# A nanobody against a TonB C-terminal domain protein

The starting design was a 124-residue nanobody directed at a TonB C-terminal domain-containing protein from Hymenobacter sp. CRA2. All structures and changes in binding described here came from computation, not experiment.

Target sequence: MGLLPFLAGAQTKPTPAKKAPAAVQLRPADTPVPTGNGPHDSTRVYDFAEQMPLPPGGLAAFEAYLAQHLRLPAEVQSGAVTGKVFVRFVVMPSGRLADLRVTRSLSPAADAEALRVLRDMPRWSPAKQNGAVASVAYSLPINFAPAKTK

Starting nanobody: QVQLQESGGGLVQAGGSLKLSCTASGLANFLTATGWFRQIARKKREFVASINSANGSTNYLDSVKGRFIISRDDAKNTLYLQMNSLKPEDTAVYYCAAAMGMLTPLRESQVQYWGQGTQVTVSS

The two are predicted to dock like this:
Amino acid sequence: MGLLPFLAGAQTKPTPAKKAPAAVQLRPADTPVPTGNGPHDSTRVYDFAEQMPLPPGGLAAFEAYLAQHLRLPAEVQSGAVTGKVFVRFVVMPSGRLADLRVTRSLSPAADAEALRVLRDMPRWSPAKQNGAVASVAYSLPINFAPAKTK
Amino acid sequence: QVQLQESGGGLVQAGGSLKLSCTASGLANFLTATGWFRQIARKKREFVASINSANGSTNYLDSVKGRFIISRDDAKNTLYLQMNSLKPEDTAVYYCAAAMGMLTPLRESQVQYWGQGTQVTVSS
Repeated sequence: MGLLPFLAGAQTKPTPAKKAPAAVQLRPADTPVPTGNGPHDSTRVYDFAEQMPLPPGGLAAFEAYLAQHLRLPAEVQSGAVTGKVFVRFVVMPSGRLADLRVTRSLSPAADAEALRVLRDMPRWSPAKQNGAVASVAYSLPINFAPAKTK
Repeated sequence: QVQLQESGGGLVQAGGSLKLSCTASGLANFLTATGWFRQIARKKREFVASINSANGSTNYLDSVKGRFIISRDDAKNTLYLQMNSLKPEDTAVYYCAAAMGMLTPLRESQVQYWGQGTQVTVSS
């Protein structure tokens, strides 16, 4: 039984390589998050935009970034734990990522690394809505498997 | 780039079942919103089902609810559509669709990548 990522303790046991249960409560993608007041789109977080954000250099560069920078926990290197960590975050108008949280856990160590590797990313190309840069909530998986070649 | 490849289409009698697959190659792990659309002979493409990998949320066209089941195997980067109790009106080209983001349901205007389509024909 997987523990919630924010519980203290008990994070040393690897989880077998299986998909996390879909029972984790997540903020719905279609529900706007009230973020601020004022005309500045950068304070409102949208669930979708006319132009969605992209990682720096596009999807190919993102895969290369993970191949170079993801630090596999020991339980992943051994093959005892494999799978994906799903991380929700906000792509800000500046292209920085904010409000990162794990929404589908794999293991405490893998979860922590997924958050770290995303926090260290260069700036993304931000979303645009009605011609203006906007904050958009985004979610993606980080794959953890024993490294050989991608 | 991302490529989506459908398979599993074919001819089936009414009441029968088919399971469609869509395998993503390239950098498809990034595409959290996935689904199926269909185009009935020369009509506009219509939404069939979507699933969001981040929360497992699913949505269905009303006429397929209870008959079609969308699912995803994240380890294989493969999207499935189990189609049961097929009817002649389900005859269409079925397209796999994918997009980045927290999109529930996946709307056609938000689709960033399309498959080539697979024909499903349901005979009476």

Residues are numbered sequentially along each chain, not by an antibody scheme. The binder's CDR1 lay against a helix, with L27 on target L59, A60 and E63, and F30 on L59 and F62. Binder T32 hydrogen-bonded to the backbone of target S139. In CDR2, S53 and A54 rested on F86 in the target's strands. From CDR3, M100 reached target P55, L59 and Y138, M102 met R88 and S139, and L103 touched F48.

## A to E at position 54

The predicted effect of swapping A for E at binder position 54 was strongly favorable. Alanine had touched only target F86. Glutamate kept that contact, formed a salt bridge with target R88 and hydrogen-bonded to target T103 and S139. Its carboxylate probably suited this cluster of positive charge and hydroxyl groups. The pose shifted, and binder G101 gained a backbone-to-backbone hydrogen bond with target S139. This mutant became the running best.

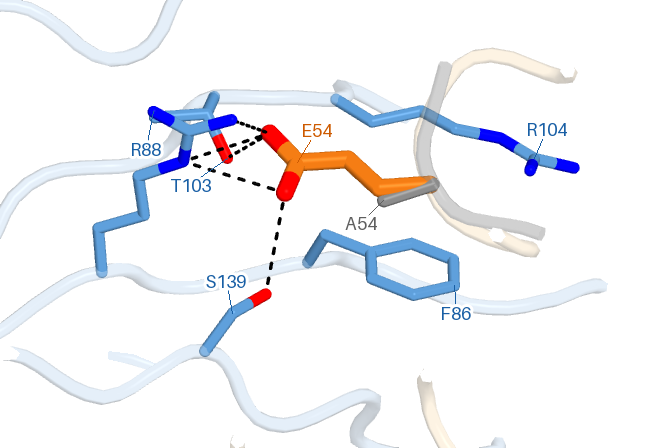
A to E at position 54 near target F86, R88, T103 and S139, with the old binder laid onto the new pose (old side chain gray, new orange, target residues blue). Throughout, dashed lines are the polar contacts of just the one model drawn; the text counts only contacts that most of the models share.

## M to P at position 102

The mutant with M to P at position 102, in CDR3, showed reduced binding in the prediction. Methionine had only grazed target M52 and S139, whereas proline packed against A137, Y138 and S139. However, the binder moved, G101 lost its backbone bond, and L103 left target R88 and A137. Those losses may have outweighed the new packing, and the swap was not kept.

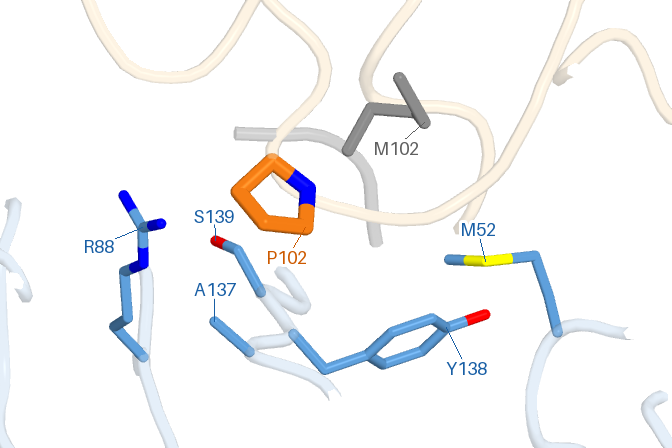
M to P at position 102, with target M52, R88, A137, Y138 and S139.

## A to S at position 28, M to P at 102 and L to V at 103

With these three swaps adopted, the target was expected to be held more tightly. Binder V103 kept leucine's contacts with target R88, A137, Y138 and S139 and added D47, while binder M100 gained target P55. Position 28 made no lasting contact as either residue, and P102 merely brushed target M52. Since proline alone had been unfavorable, its partners evidently mattered, though neither was isolated. All three were carried forward in the new running best.

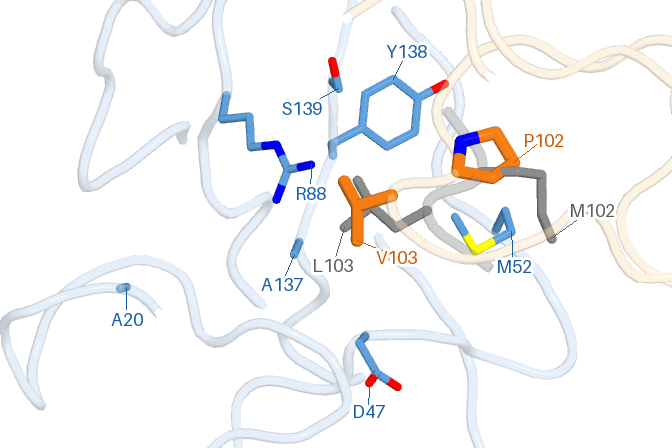
L to V at position 103 and M to P at 102, with target D47, M52, R88 and A137 to S139.

## T to S at position 104

Once T to S was made at binder position 104, the modelled grip was far looser than that of the running best. Threonine had packed against target D47, but serine found no stable partner. Binder V103 also left D47, and G101 lost its backbone bond. Threonine's extra methyl group may have helped to seat the whole loop, and it was retained.

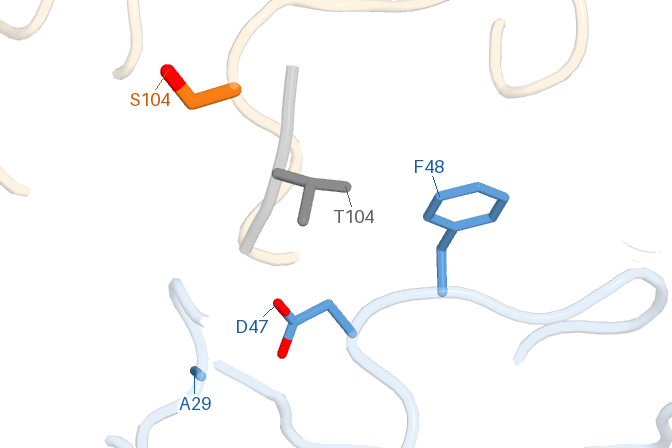
T to S at position 104, with target A29, D47 and F48.

## F to K at position 30, T to R at 104 and Q to S at 110

The computed effect of this trio on binding was strongly unfavorable. No reliable pose emerged, so the new contacts could not be read. Previously, binder F30 had lain against target L59, F62, E63 and L66, T104 against D47, and Q110 against F48. A charged lysine would be a poor match for the largely nonpolar helix patch, but no single swap could be blamed. None was kept.

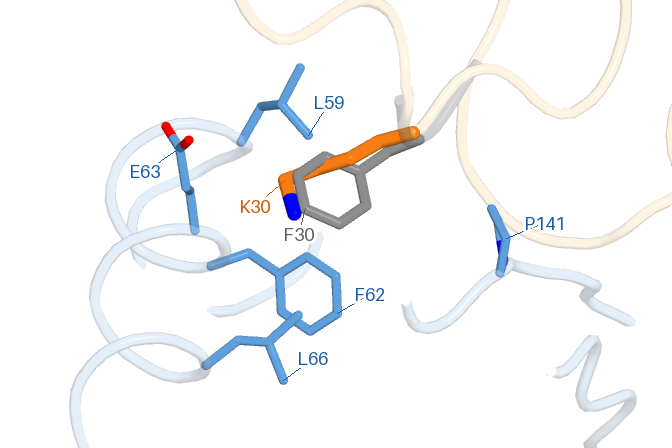
F to K at position 30, laid onto the earlier design's pose, with target L59, F62, E63 and L66.

## L to V at position 27, F to W at 30 and V to L at 103

This mutant showed greatly reduced predicted binding. The shorter V27 lost target L59 and A60, keeping only E63. Binder W30 gained a hydrogen bond to target E63 but lost L66, and L103 no longer touched D47. Binder S28 also bonded to E63, yet the added polar contacts apparently did not repay the lost packing. The running best stood.

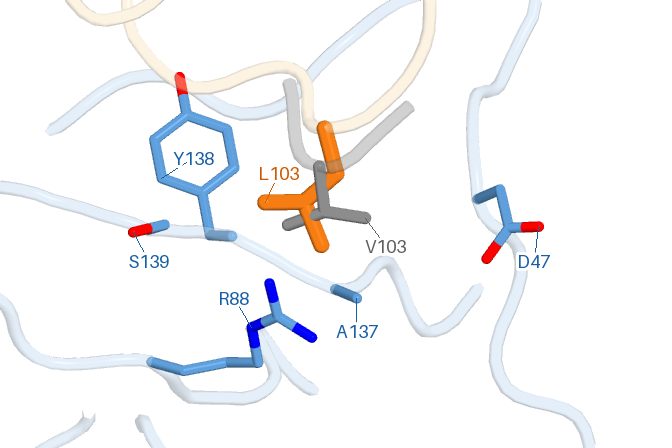
V to L at position 103, with target D47, R88, A137, Y138 and S139.

## F to L at position 30

With F to L adopted at position 30, the target was expected to be held more weakly. Leucine still met target L59 and F62 but fell short of E63 and L66, and binder L27 slipped off A60. Nonpolar character alone seemed insufficient, with the broad phenyl ring covering more of the helix. Phenylalanine stayed.

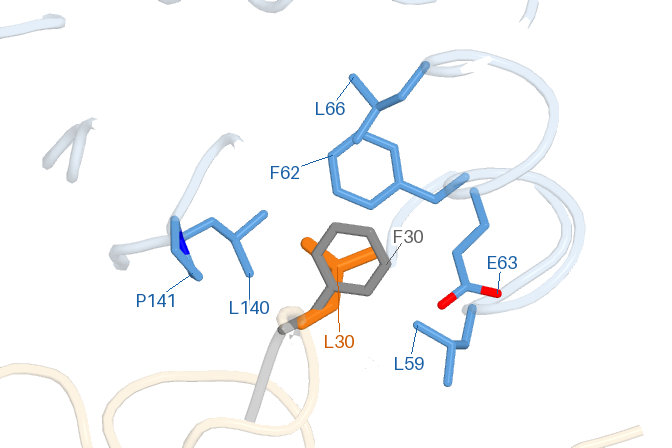
F to L at position 30, with target L59, F62, E63 and L66.

## T to R at position 32, T to N at 58 and G to P at 101

Once these swaps were made, the predicted grip loosened greatly, and the model gave no dependable pose. Binder T32 had lightly touched target F86 and S139 to P141, T58 had made no persistent contact, and G101 had bonded to the backbone of S139. Proline lacks an amide hydrogen and restricts the backbone, while arginine needs much more room than threonine. Either could have disturbed the fit, and all three swaps were dropped.

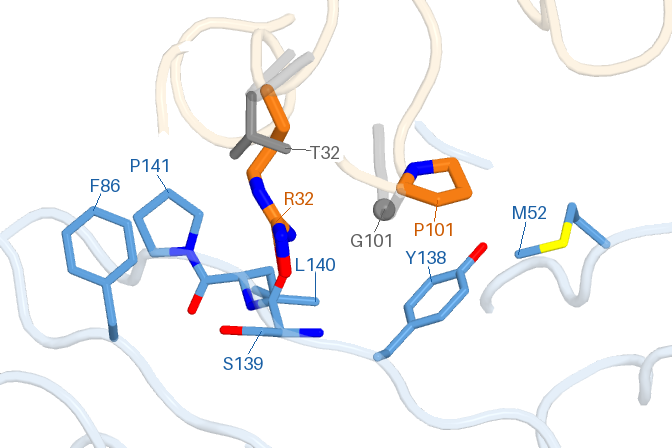
T to R at position 32 and G to P at 101, with target F86 and Y138 to P141.

## L to F at position 27

The modelled effect of L to F at binder position 27 was strongly unfavorable. Leucine had packed against target L59, A60 and E63, whereas phenylalanine only skimmed E63. In the shifted pose, binder V103 also lost target D47 and R88. The rigid ring probably could not settle where leucine had, so leucine remained.

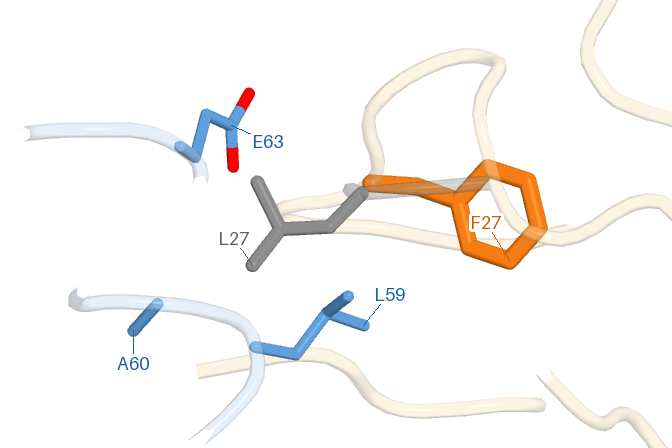
L to F at position 27, with target L59, A60 and E63.

## Q to I at position 110

The mutant with Q to I at position 110, in CDR3, showed essentially unchanged binding in the prediction. Isoleucine kept glutamine's contact with target F48 and added M52. The extra nonpolar contact brought no clear benefit, and the running best stayed as it was.

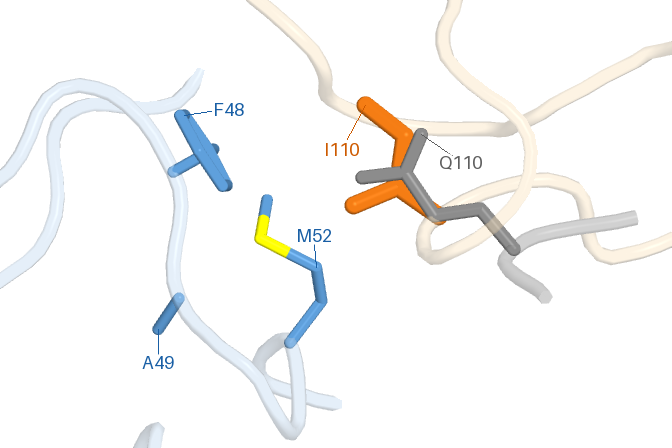
Q to I at position 110, with target F48, A49 and M52.

## L to I at position 27, F to L at 30 and S to R at 53

With this combination adopted, the target was expected to be held far more weakly. Binder I27 lost steady contact with the helix, and L30 reached only target L59 and F62. Serine 53 had touched target F86 and bonded through its backbone to target R104, but arginine instead sat near the like-charged K84. Binder E54 lost its salt bridge as well. Both regions appeared to suffer, and the swaps were discarded.

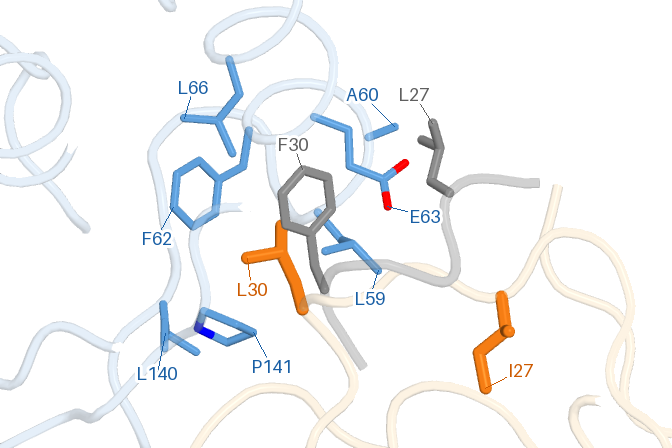
F to L at position 30 and L to I at 27, with target L59, A60, F62, E63 and L66.

## G to Y at position 101

Once G to Y was made at position 101, the computed grip was much looser than that of the running best. Tyrosine packed against target F48, M52 and Y138, but the backbone bond to S139 disappeared. Binder M100 also left target P55, and V103 left D47. Making room for the ring probably displaced the loop, and glycine was kept.

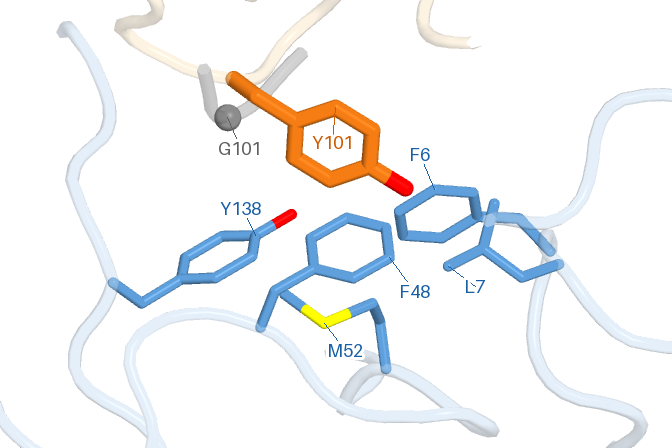
G to Y at position 101, with the old binder laid onto the new pose and target F48, M52 and Y138 drawn.

## L to I at position 27, E to G at 54 and R to S at 107

The predicted effect of these swaps was strongly unfavorable. Binder G54 had no side chain to bridge to target R88 or bond to T103 and S139. Binder I27 lost target A60, and S107 only grazed F48, against which arginine had packed. Removing the glutamate was a plausible main cause, given its earlier benefit, but this mutant did not isolate it. Nothing was carried forward.

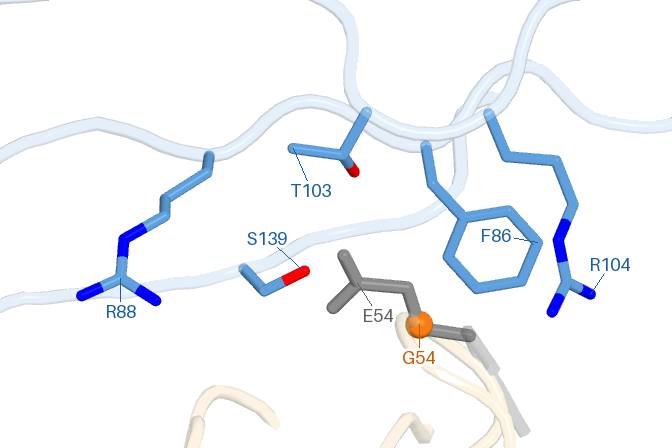
E to G at position 54, with target F86, R88, T103, R104 and S139.

## T to Y at position 104

The mutant with T to Y at binder position 104 showed much poorer modelled binding. Tyrosine lay against target R27 instead of D47, and binder V103 lost D47 too. Both a smaller and a larger residue had now given up this contact, suggesting a close fit for threonine, which stayed.

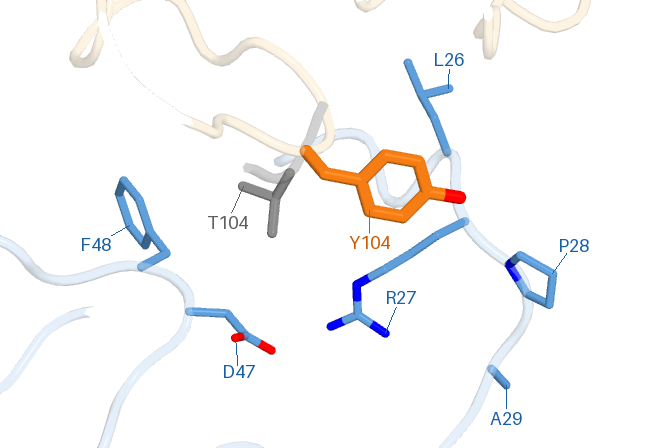
T to Y at position 104, with target R27, D47 and F48.

## L to I at position 27, N to H at 59 and G to Y at 101

With these swaps adopted, the target was expected to be held far more weakly. Here binder I27 kept all of leucine's partners, and binder position 59 had no stable contact before or after. Y101 again traded the backbone bond for packing, this time on target M52 and Y138. Its poor result alone made it the likeliest cause, and the running best was unchanged.

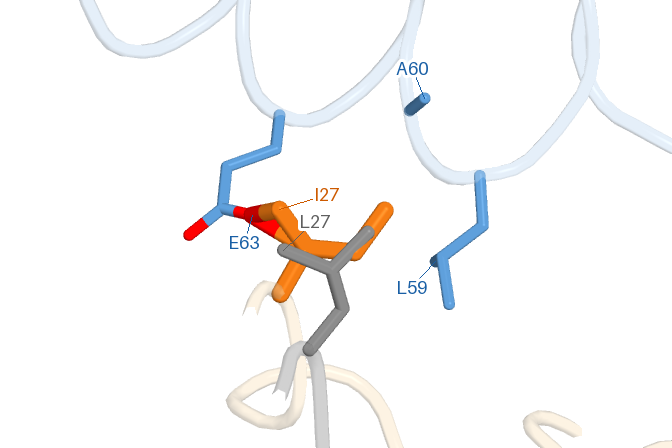
L to I at position 27, with target L59, A60 and E63.

## Q to L at position 110

Once Q to L was made at position 110, the predicted grip was tighter than that of the running best. Leucine retained target F48 and added M52, both natural partners for a nonpolar side chain. Isoleucine had reached the same residues without benefit, so the contacts did not explain the difference, though branching may have mattered. The swap was kept.

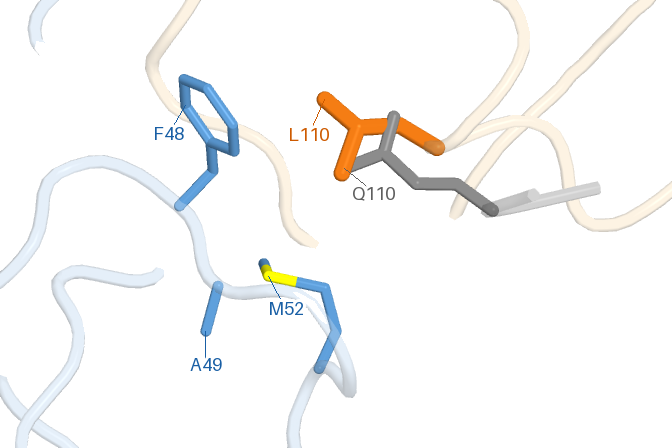
Q to L at position 110, with target F48, A49 and M52.

## The resulting design

The best design overall carried A to S at position 28, A to E at 54, M to P at 102, L to V at 103 and Q to L at 110. It was predicted to bind far better than the start, with a confidently modelled interface.

Final sequence: QVQLQESGGGLVQAGGSLKLSCTASGLSNFLTATGWFRQIARKKREFVASINSENGSTNYLDSVKGRFIISRDDAKNTLYLQMNSLKPEDTAVYYCAAAMGPVTPLRESLVQYWGQGTQVTVSS

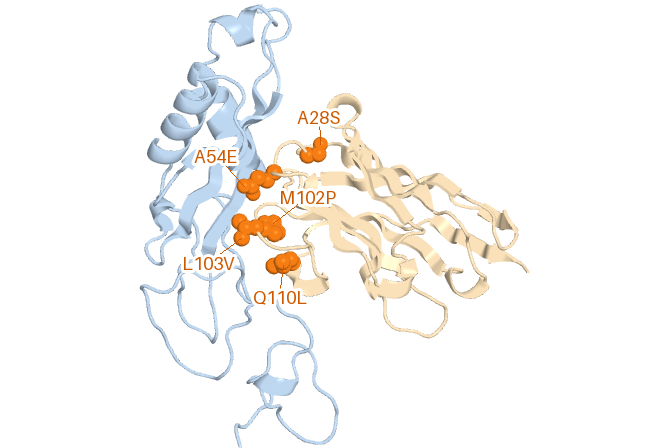
The whole final complex, with the target pale blue, the binder pale orange and side chains that differ from the start as orange spheres.

## What the target wants from a binder

On the target's strands, the predictions favored glutamate at binder position 54, paired with target R88, T103 and S139. On the helix, they favored leucine at 27 and phenylalanine at 30, together covering target L59 to L66. In CDR3, they favored glycine at 101 for its backbone bond to target S139, threonine at 104 against D47, and leucine at 110 against F48 and M52. Valine at 103 and proline at 102 were supported only as a group with serine at 28.

The predictions argued against aromatic bulk at binder positions 27, 101 and 104, and against trimming 30 or 104. Less certainly, they disfavored positive charge at 53, near target K84. New packing tended not to pay when it displaced the backbone bond or the existing fit.